Q: How does a binder hold on to a sheet where arginines and a lysine lie among tyrosines and aliphatic side chains? It has to accommodate charge while covering nonpolar surface. That is the problem posed by this RHS repeat domain-containing protein from Burkholderia gladioli.

The target sequence, possibly a single domain of the protein, is: MGRDDLHREVKRTLSSRVVQSLMYDPAGRIERQSIQRDKAPAALNMRRYRYDAAGQLTQIEDSRKGATDYRYDPVGRLTHVSRTGCE

The starting minibinder, 94 residues long, is: MRREIARVERMIKTESPKAVAKALDRLAVKYPGSPAVRRLVLRAIEELGKREGAPVDADPERGSYVLPADGYDIVFLFNLPLAPDIDILPVNEQ

This is the structural model for those sequences.
């Protein structure tokens, strides 16, 4: 999208019916992702990605699946995965 | 994990693409970043594509695959953090 807002958006047509939108934060990491039908007014699915100060992914919020939280040990190994909003 | 993978491998042979995709999604969430789950998902894309008459090239450099099946678009995403990521989208939004 615009360079002056430091938040870049990229759209990709994945098939004749499915369009992906990716939004990156100023550090160049994926911050949001959405999936929508071509010509549809609203996204079918939306995700938000959150990172800790070390740049490790700590949460994915998904509009259909709920939130998944991730925790790491001091050397960067994934040690805990929990999902909320499931069921 | 090994028993769960073996169960899904059997599902790939006989179960609906939607049922297989749901099972793959559960494994991907439970074992994020697992190379074994990633390999299983790639195999499923190829096998389901053959069964549905839409062969899919399982190229690791592709960031996504869409498999249309039984009134759904099954979207596999690989170039996202802790991939693979699987979305099952009804074609008619019903």
């Amino acid at each position: 999208m615009g360079r002056d807002d430091l938040h870049r958006e990229v759209k990709r047509t994945l098939s004749s019916r499915v369009v992906q939108s990716l939004m990156y934060d100023p550090a160049g990491r994926i911050e949001r992702q959405s999936i929508q039908r071509d010509k549809a007014p609203a996204a079918l699915n939306m995700r938000r990605y959150r990172y800790d100060a070390a740049g490790q992914l700590t949460q994915i919020e998904d509009s259909r699946k709920g939130a998944t939280d991730y925790r790491y040990d001091p050397v960067g190994r994934l040690t805990h995965v929990s999902r909320t909003g499931c069921e | 994990m090994r028993r769960e993978i073996a169960r899904v491998e059997r599902m790939i042979k006989t179960e609906s693409p939607k049922a297989v995709a749901k099972a793959l999604d559960r494994l991907a969430v439970k074992y994020p970043g697992s190379p074994a789950v990633r390999r299983l998902v790639l195999r499923a894309i190829e096998e389901l594509g053959k069964r549905e008459g839409a062969p899919v090239d399982a190229d690791p450099e592709r960031g996504s695959y869409v498999l249309p099946a039984d009134g759904y678009d099954i979207v596999f995403l690989f170039n996202l953090p802790l991939a693979p990521d699987i979305d099952i989208l009804p074609v008619n939004e019903q």

A: All the structures and binding effects discussed here are computed, not measured. In the starting model, the binder's fourth strand makes backbone hydrogen bonds to target Lys65 and Arg37. Acidic binder residues pair with the target's positive charges, while prolines and leucines in the binder's loops cover nonpolar patches. Each candidate is compared with the reference, meaning the best design so far.

Q: Is Pro32Ala a predicted gain, a loss or neutral for binding?

A: Neutral, so the reference stays. Pro32, in a binder loop, rests against target Tyr70, Leu78 and Val81. The smaller alanine only grazes them, and binder Asp87 loses its salt bridge to target Arg47. Close packing by this ring appears to be dispensable.

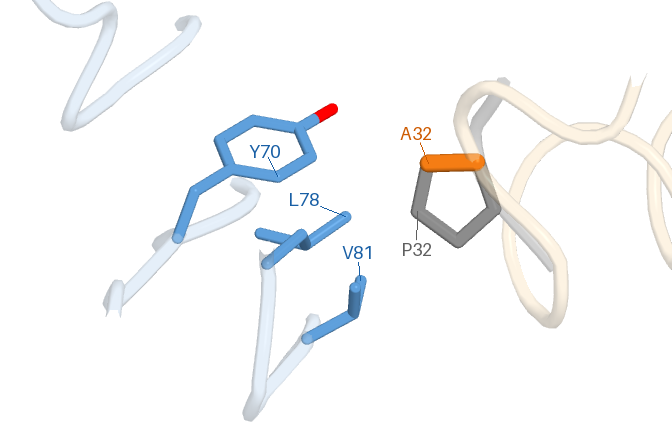
Pro32Ala, with the old side chain in gray, the new one in orange, and target Tyr70, Leu78 and Val81 in blue. Only one of the repeated predictions is pictured each time, with dashes for its possible hydrogen bonds; a bond that most other predictions lack is treated as absent in the text.

Q: If the reference acquires Asn79His, which way would binding move?

A: Downward, by prediction. The loop asparagine just brushes target Ile30, whereas histidine hydrogen-bonds to target Tyr49. Elsewhere, binder Leu89 loses contact with target Leu44, so the new bond may come at the expense of nonpolar packing.

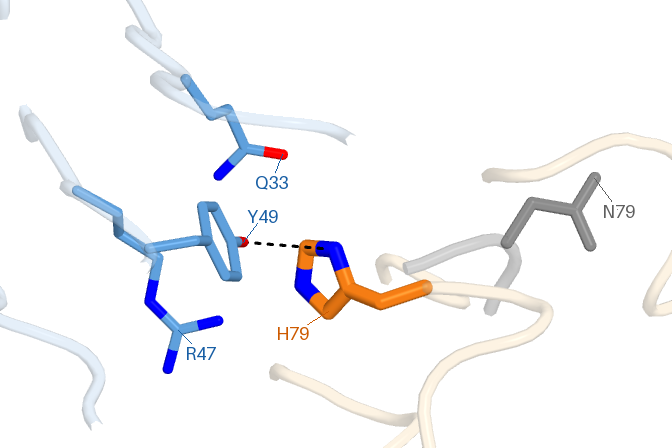
Asn79His beside target Gln33, Arg47 and Tyr49.

Q: In which direction should Pro81Met shift affinity?

A: Downward; predicted affinity drops sharply. Pro81 sits in a binder loop against target Tyr49, and with methionine the binder cannot be placed reliably. Proline may both shape the loop and offer a compact surface to the aromatic ring, which a flexible chain would do poorly.

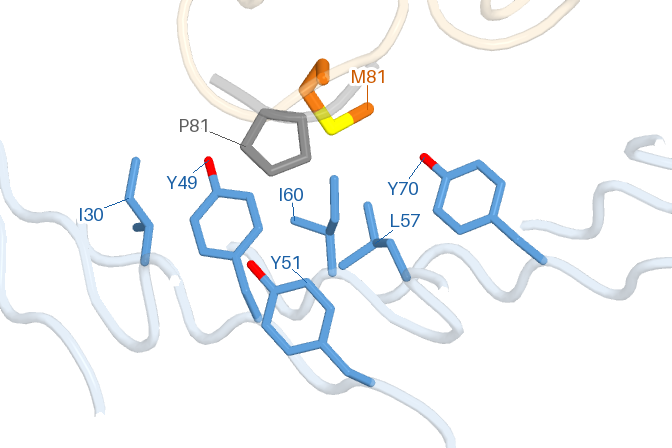
Pro81Met laid onto the reference pose, near target Tyr49, Tyr51, Leu57 and Tyr70.

Q: How would you label Pro90Glu: gain, loss or neutral?

A: A large predicted loss. Pro90, in the binder's fourth strand, makes a backbone hydrogen bond to target Arg37. Although glutamate could in principle pair with arginine, this candidate has no dependable bound arrangement. The proline ring may be holding the backbone in a suitable shape.

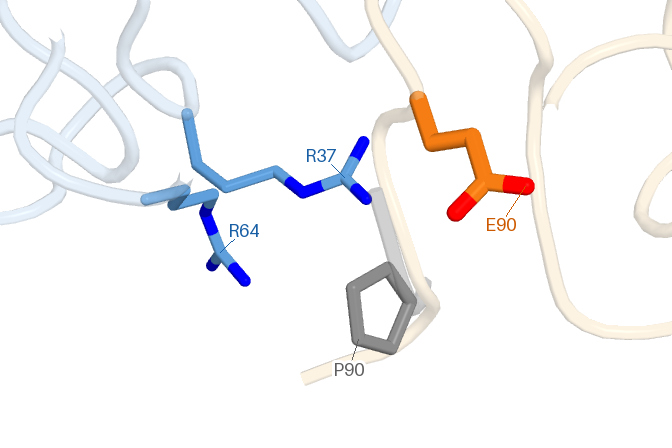
Pro90Glu superimposed on the reference pose, with target Arg37 and Arg64.

Q: Suppose the reference takes on Asp73Arg. Where would binding go?

A: Steeply downward in the prediction. Asp73, on the binder's third strand, forms salt bridges with target Arg17 and Arg37 and touches target Val18. With arginine, the binding geometry is uncertain. A plausible cause is that attraction to those positive charges turns into repulsion.

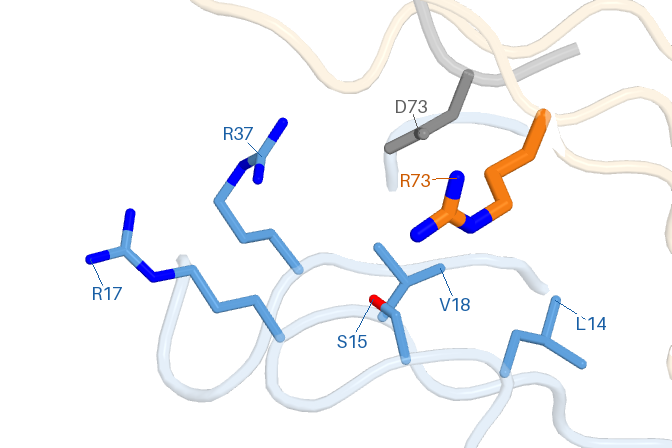
Asp73Arg near target Arg17, Val18 and Arg37.

Q: What shift in affinity do you expect from Leu80Met?

A: Neither up nor down; predicted affinity is about the same, and leucine stays. This loop leucine contacts target Ile30 and Gln33. Methionine keeps both and also reaches target Leu22 and Tyr49, while binder Asp85 loses its salt bridge to target Lys65. Wider contact need not bring a benefit.

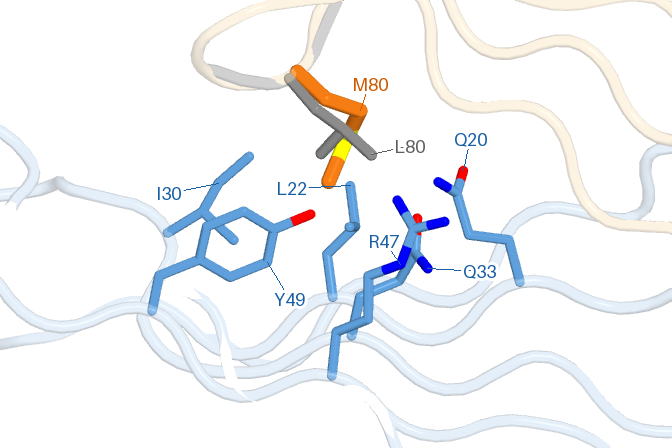
Leu80Met among target Leu22, Ile30, Gln33 and Tyr49.

Q: Does Pro90Asp count as a gain, a loss or neutral?

A: A predicted loss, though milder than with glutamate. Proline's backbone bond to target Arg37 gives way to a complex too uncertain to interpret. A shorter acid seems unable to substitute for the ring either.

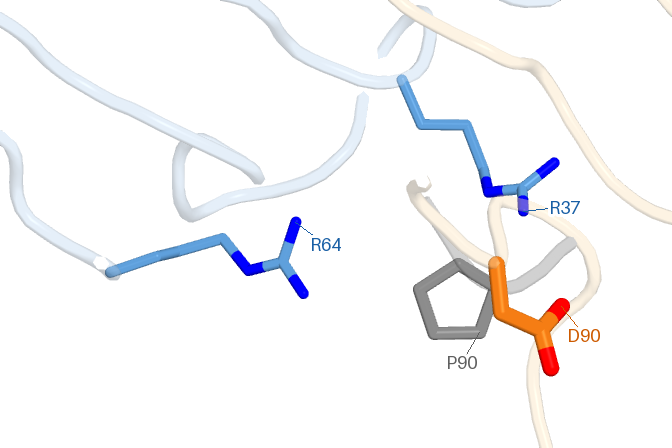
Pro90Asp alongside target Arg37 and Arg64.

Q: Were the reference to carry Val66Leu, how would binding move?

A: Probably nowhere; the prediction stays flat, and valine is retained. On the binder's second strand, valine lies against target Leu14 and Ser15, while leucine meets target Val18 instead. Other contacts rearrange too: binder Leu77 picks up target Leu14, and binder Asp73 leaves target Val18. It looks like an even trade.

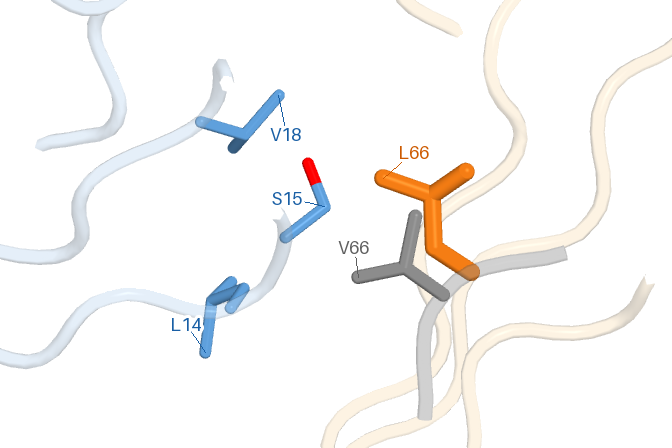
Val66Leu with target Leu14, Ser15 and Val18.

Q: Predict the direction in which Gly49Ala shifts affinity.

A: Upward; computed affinity rises, and this candidate becomes the reference. Neither residue, in the binder's third helix, keeps any contact with the target, though binder Asp57 now touches target Ser15. The contacts hardly explain the gain. Alanine favors helices more than glycine does, so it may steady the fold.

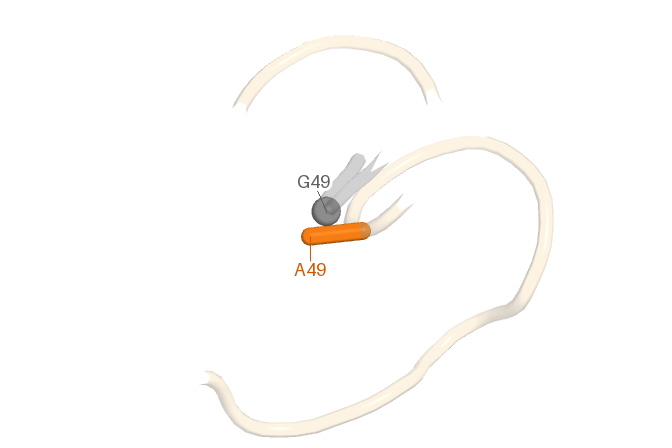
Gly49Ala, with no target residue close enough to be drawn.

Q: Gain, loss or neutral for Ile88Thr?

A: A predicted loss. The isoleucine, on the fourth strand, only skims target Arg64, while threonine makes a backbone hydrogen bond to it. Other backbone bonds appear, but binder Asp57, Arg62 and Asp73 stop packing against target Ser15, Arg12 and Val18, respectively. The added bonds may not repay that loss.

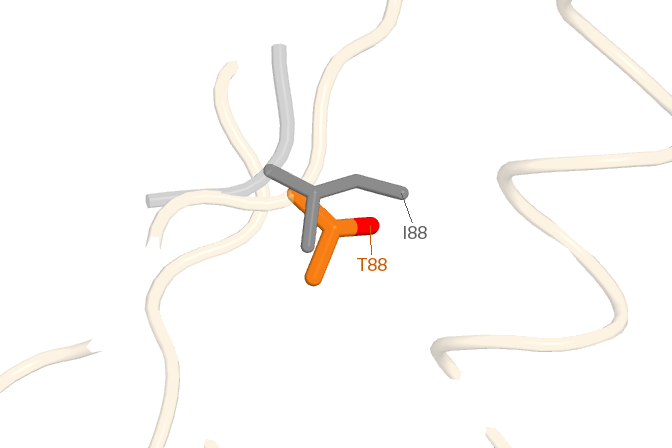
Ile88Thr, with no target residue near enough to show.

Q: If Asp85Gln enters the reference, which way would binding go?

A: Strongly upward, by prediction, and the replacement is carried forward. Aspartate on the fourth strand forms salt bridges with target Arg47 and Lys65. Glutamine gives these up, but still lies against Arg47 and hydrogen-bonds to it. Binder Val75 gains contact with target Val18, and binder Glu93 gains a backbone bond to target Arg37 and a salt bridge to target Arg64. With binder Asp87 nearby, a neutral amide may relieve crowding of negative charge and let the strand settle better.

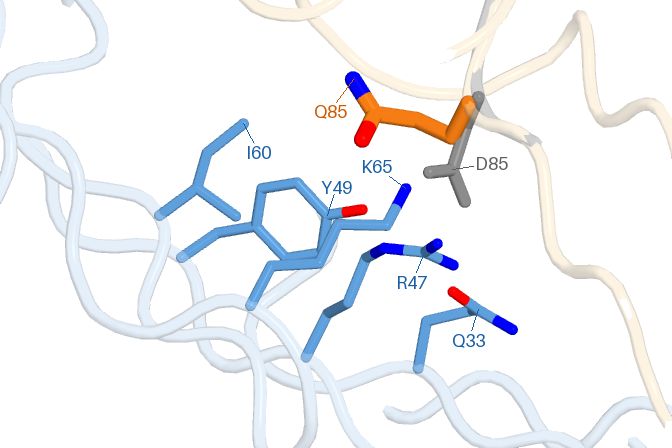
Asp85Gln near target Arg47, Tyr49 and Lys65.

Q: Which direction do you predict for affinity with Leu80Pro?

A: Downward; modelled affinity falls a long way. In the current reference the loop leucine leans on target Gln33, whereas proline makes no lasting contact. Since methionine is tolerated here, the position seems to need a side chain with reach, a backbone free of proline's constraint, or both.

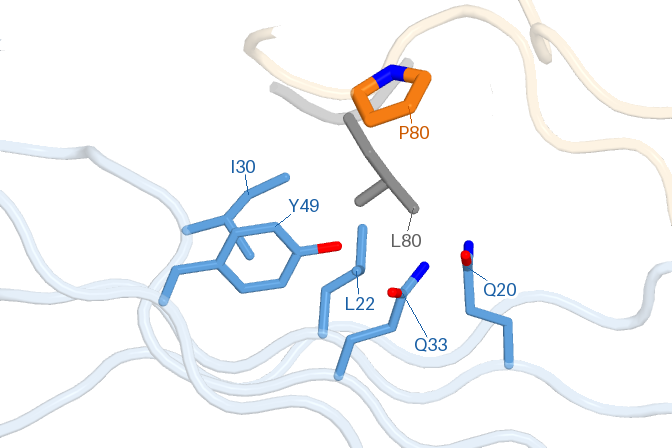
Leu80Pro beside target Leu22, Ile30, Gln33 and Tyr49.

Q: What label does Pro90Ile get: gain, loss or neutral?

A: A large predicted loss. The reference has the backbone bond to target Arg37, but this candidate finds no trustworthy placement. A nonpolar residue fails as the acids do, which points to proline's geometry more than to charge.

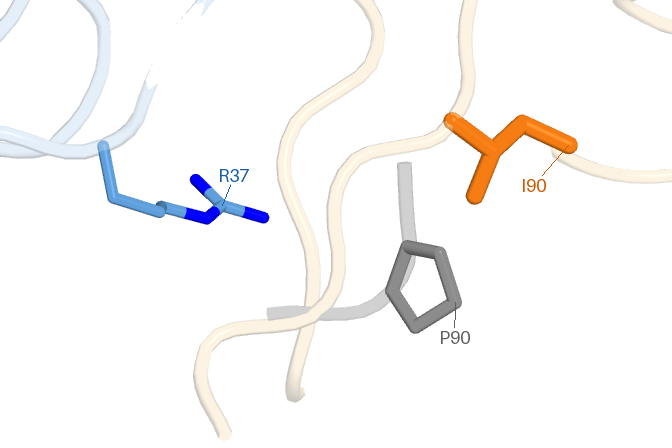
Pro90Ile overlaid on the reference pose, next to target Arg37.

Q: Imagine the reference with Glu93Pro. Where does binding move?

A: Downward, in the model. Glu93, in a loop near the binder's end, has a backbone bond to target Arg37, contact with target Leu44 and a salt bridge to target Arg64. Proline sustains none of these, perhaps because it lacks both the charge and a backbone amide hydrogen.

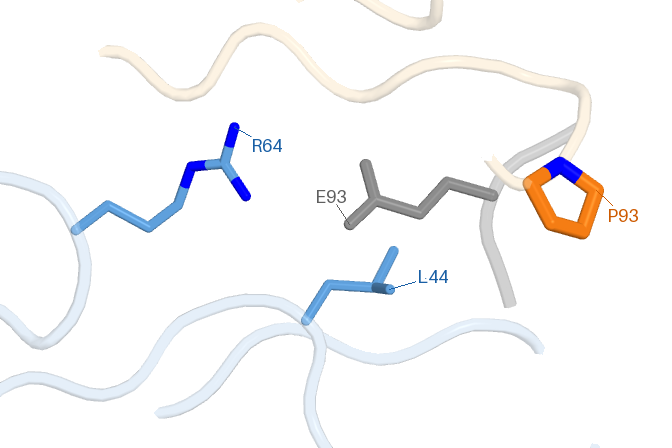
Glu93Pro with target Leu44 and Arg64.

Q: How should Asp25Tyr shift affinity?

A: Downward; affinity is expected to drop. Asp25, on the binder's second helix, forms a salt bridge with target Lys65, while tyrosine merely rests against it. Binder Glu93 also loses its target contacts. The new packing appears to be a poor exchange for those charge pairs.

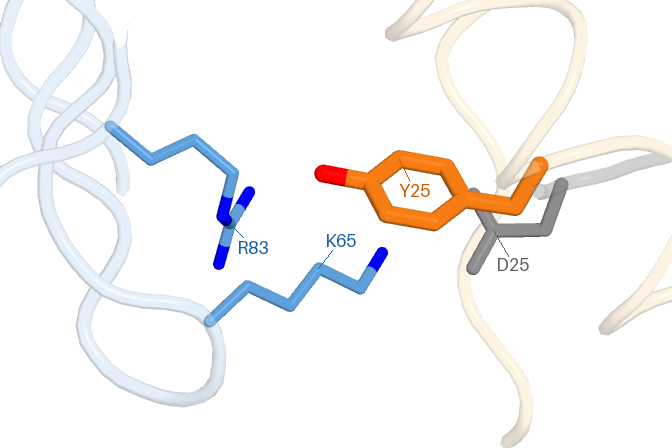
Asp25Tyr near target Lys65 and Arg83.

Q: Would you call Leu89Phe a gain, a loss or neutral?

A: A predicted gain, making this the new reference. Just before the replacement, the fourth-strand leucine packs only against target Leu44. Phenylalanine also reaches target Ile35, Asn45 and Arg64, and binder Asp87 gains a salt bridge to target Lys65. The broad ring probably fills this patch more completely.

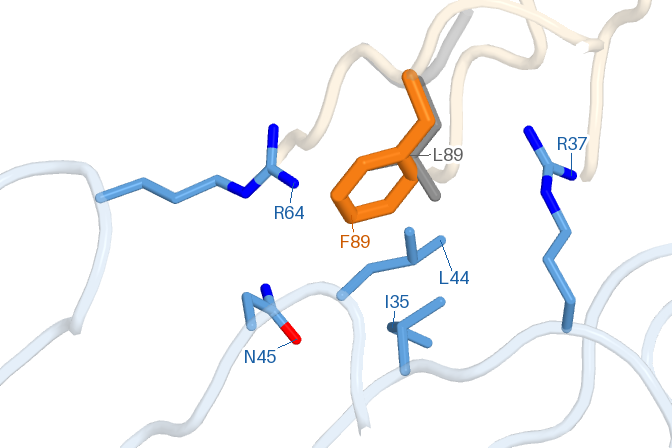
Leu89Phe among target Ile35, Leu44, Asn45 and Arg64.

Q: If the reference acquires Leu77Arg, where would binding head?

A: Far downward, by prediction. On the third strand, leucine lightly touches target Leu14, Gln20, Gln33, Ile35 and Arg47. Arginine hydrogen-bonds to Gln20 and presses on Ile35, but brings its charge close to Arg47. Binder Pro32 and Leu80 also lose packing. Repulsion probably outweighs the new bond.

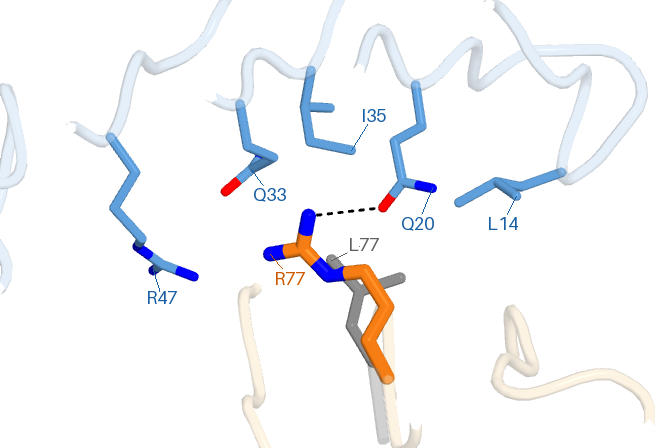
Leu77Arg beside target Gln20, Ile35 and Arg47.

Q: Predict which way Leu82Lys moves affinity.

A: Neither way; computed affinity is about unchanged, so leucine remains. The loop leucine contacts target Leu57 and Tyr70. Lysine keeps both, presumably through its hydrocarbon stem, adds target Ile60 and hydrogen-bonds to target Tyr72. Binder Pro32 loses contact with Tyr70, which may offset those additions.

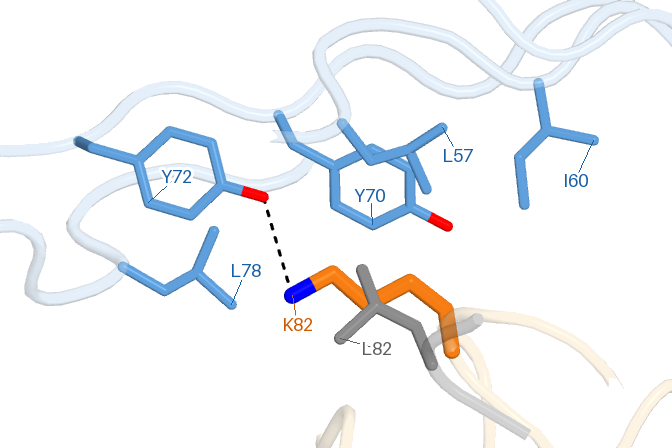
Leu82Lys with target Leu57, Ile60, Tyr70 and Tyr72.

Q: Is Val91Glu a gain, a loss or neutral?

A: Neutral in the prediction, and it is not adopted. This loop position swaps packing against target Arg17 for a salt bridge with it, keeping its backbone bond to target Arg37. Binder Val66 takes over from Asp73 and Val75 against target Val18. The charge pair may be worth little more than the packing it replaces.

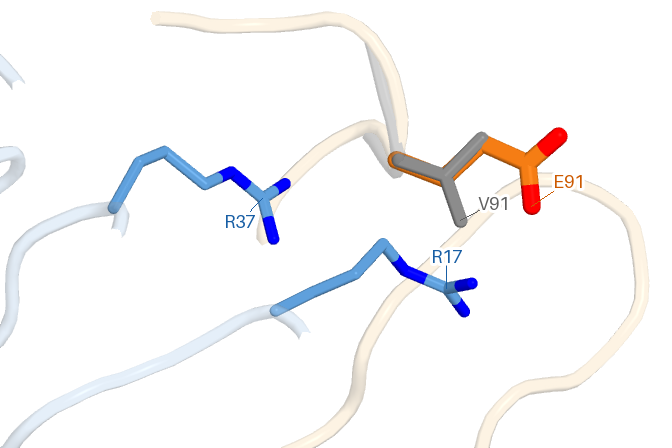
Val91Glu near target Arg17 and Arg37.

Q: Which design comes out best overall?

A: The one carrying Gly49Ala + Asp85Gln + Leu89Phe. It is predicted to bind far better than the start, and its interface is modelled with confidence.

Its sequence is: MRREIARVERMIKTESPKAVAKALDRLAVKYPGSPAVRRLVLRAIEELAKREGAPVDADPERGSYVLPADGYDIVFLFNLPLAPQIDIFPVNEQ

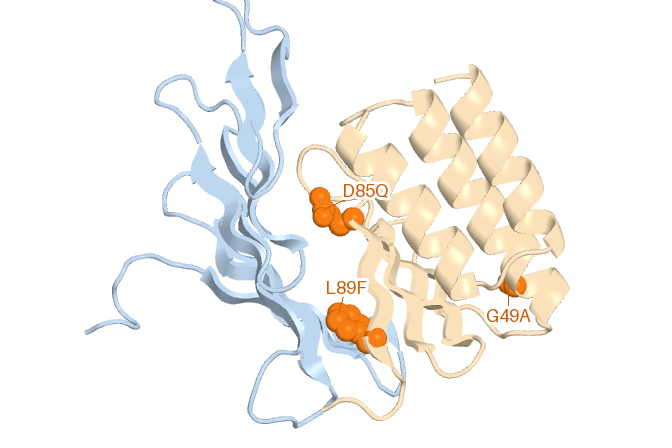
The whole final complex, with the target in pale blue, the binder in pale orange and the side chains of Gly49Ala + Asp85Gln + Leu89Phe as orange spheres.

Q: What, then, does this target want from a binder?

A: The predictions favor an interface built around the binder's fourth strand, with backbone bonds to target Lys65 and Arg37. Along that strand they prefer neutral, polar Gln85 against target Arg47, aromatic Phe89 over target Ile35 and Leu44, and proline at position 90. They also favor keeping binder Pro81 against target Tyr49, and the binder's acids at Asp25, Asp73 and Glu93, facing the target's lysine and arginines. Away from the interface, alanine is preferred to glycine at binder position 49.

Binder positions 32, 66, 80, 82 and 91 each tolerate an alternative, without predicted benefit. The things to avoid are arginine at binder positions 73 and 77, close to the target's own arginines, new prolines at 80 and 93, and extra hydrogen bonds that come with lost packing elsewhere, as with binder His79 and Thr88.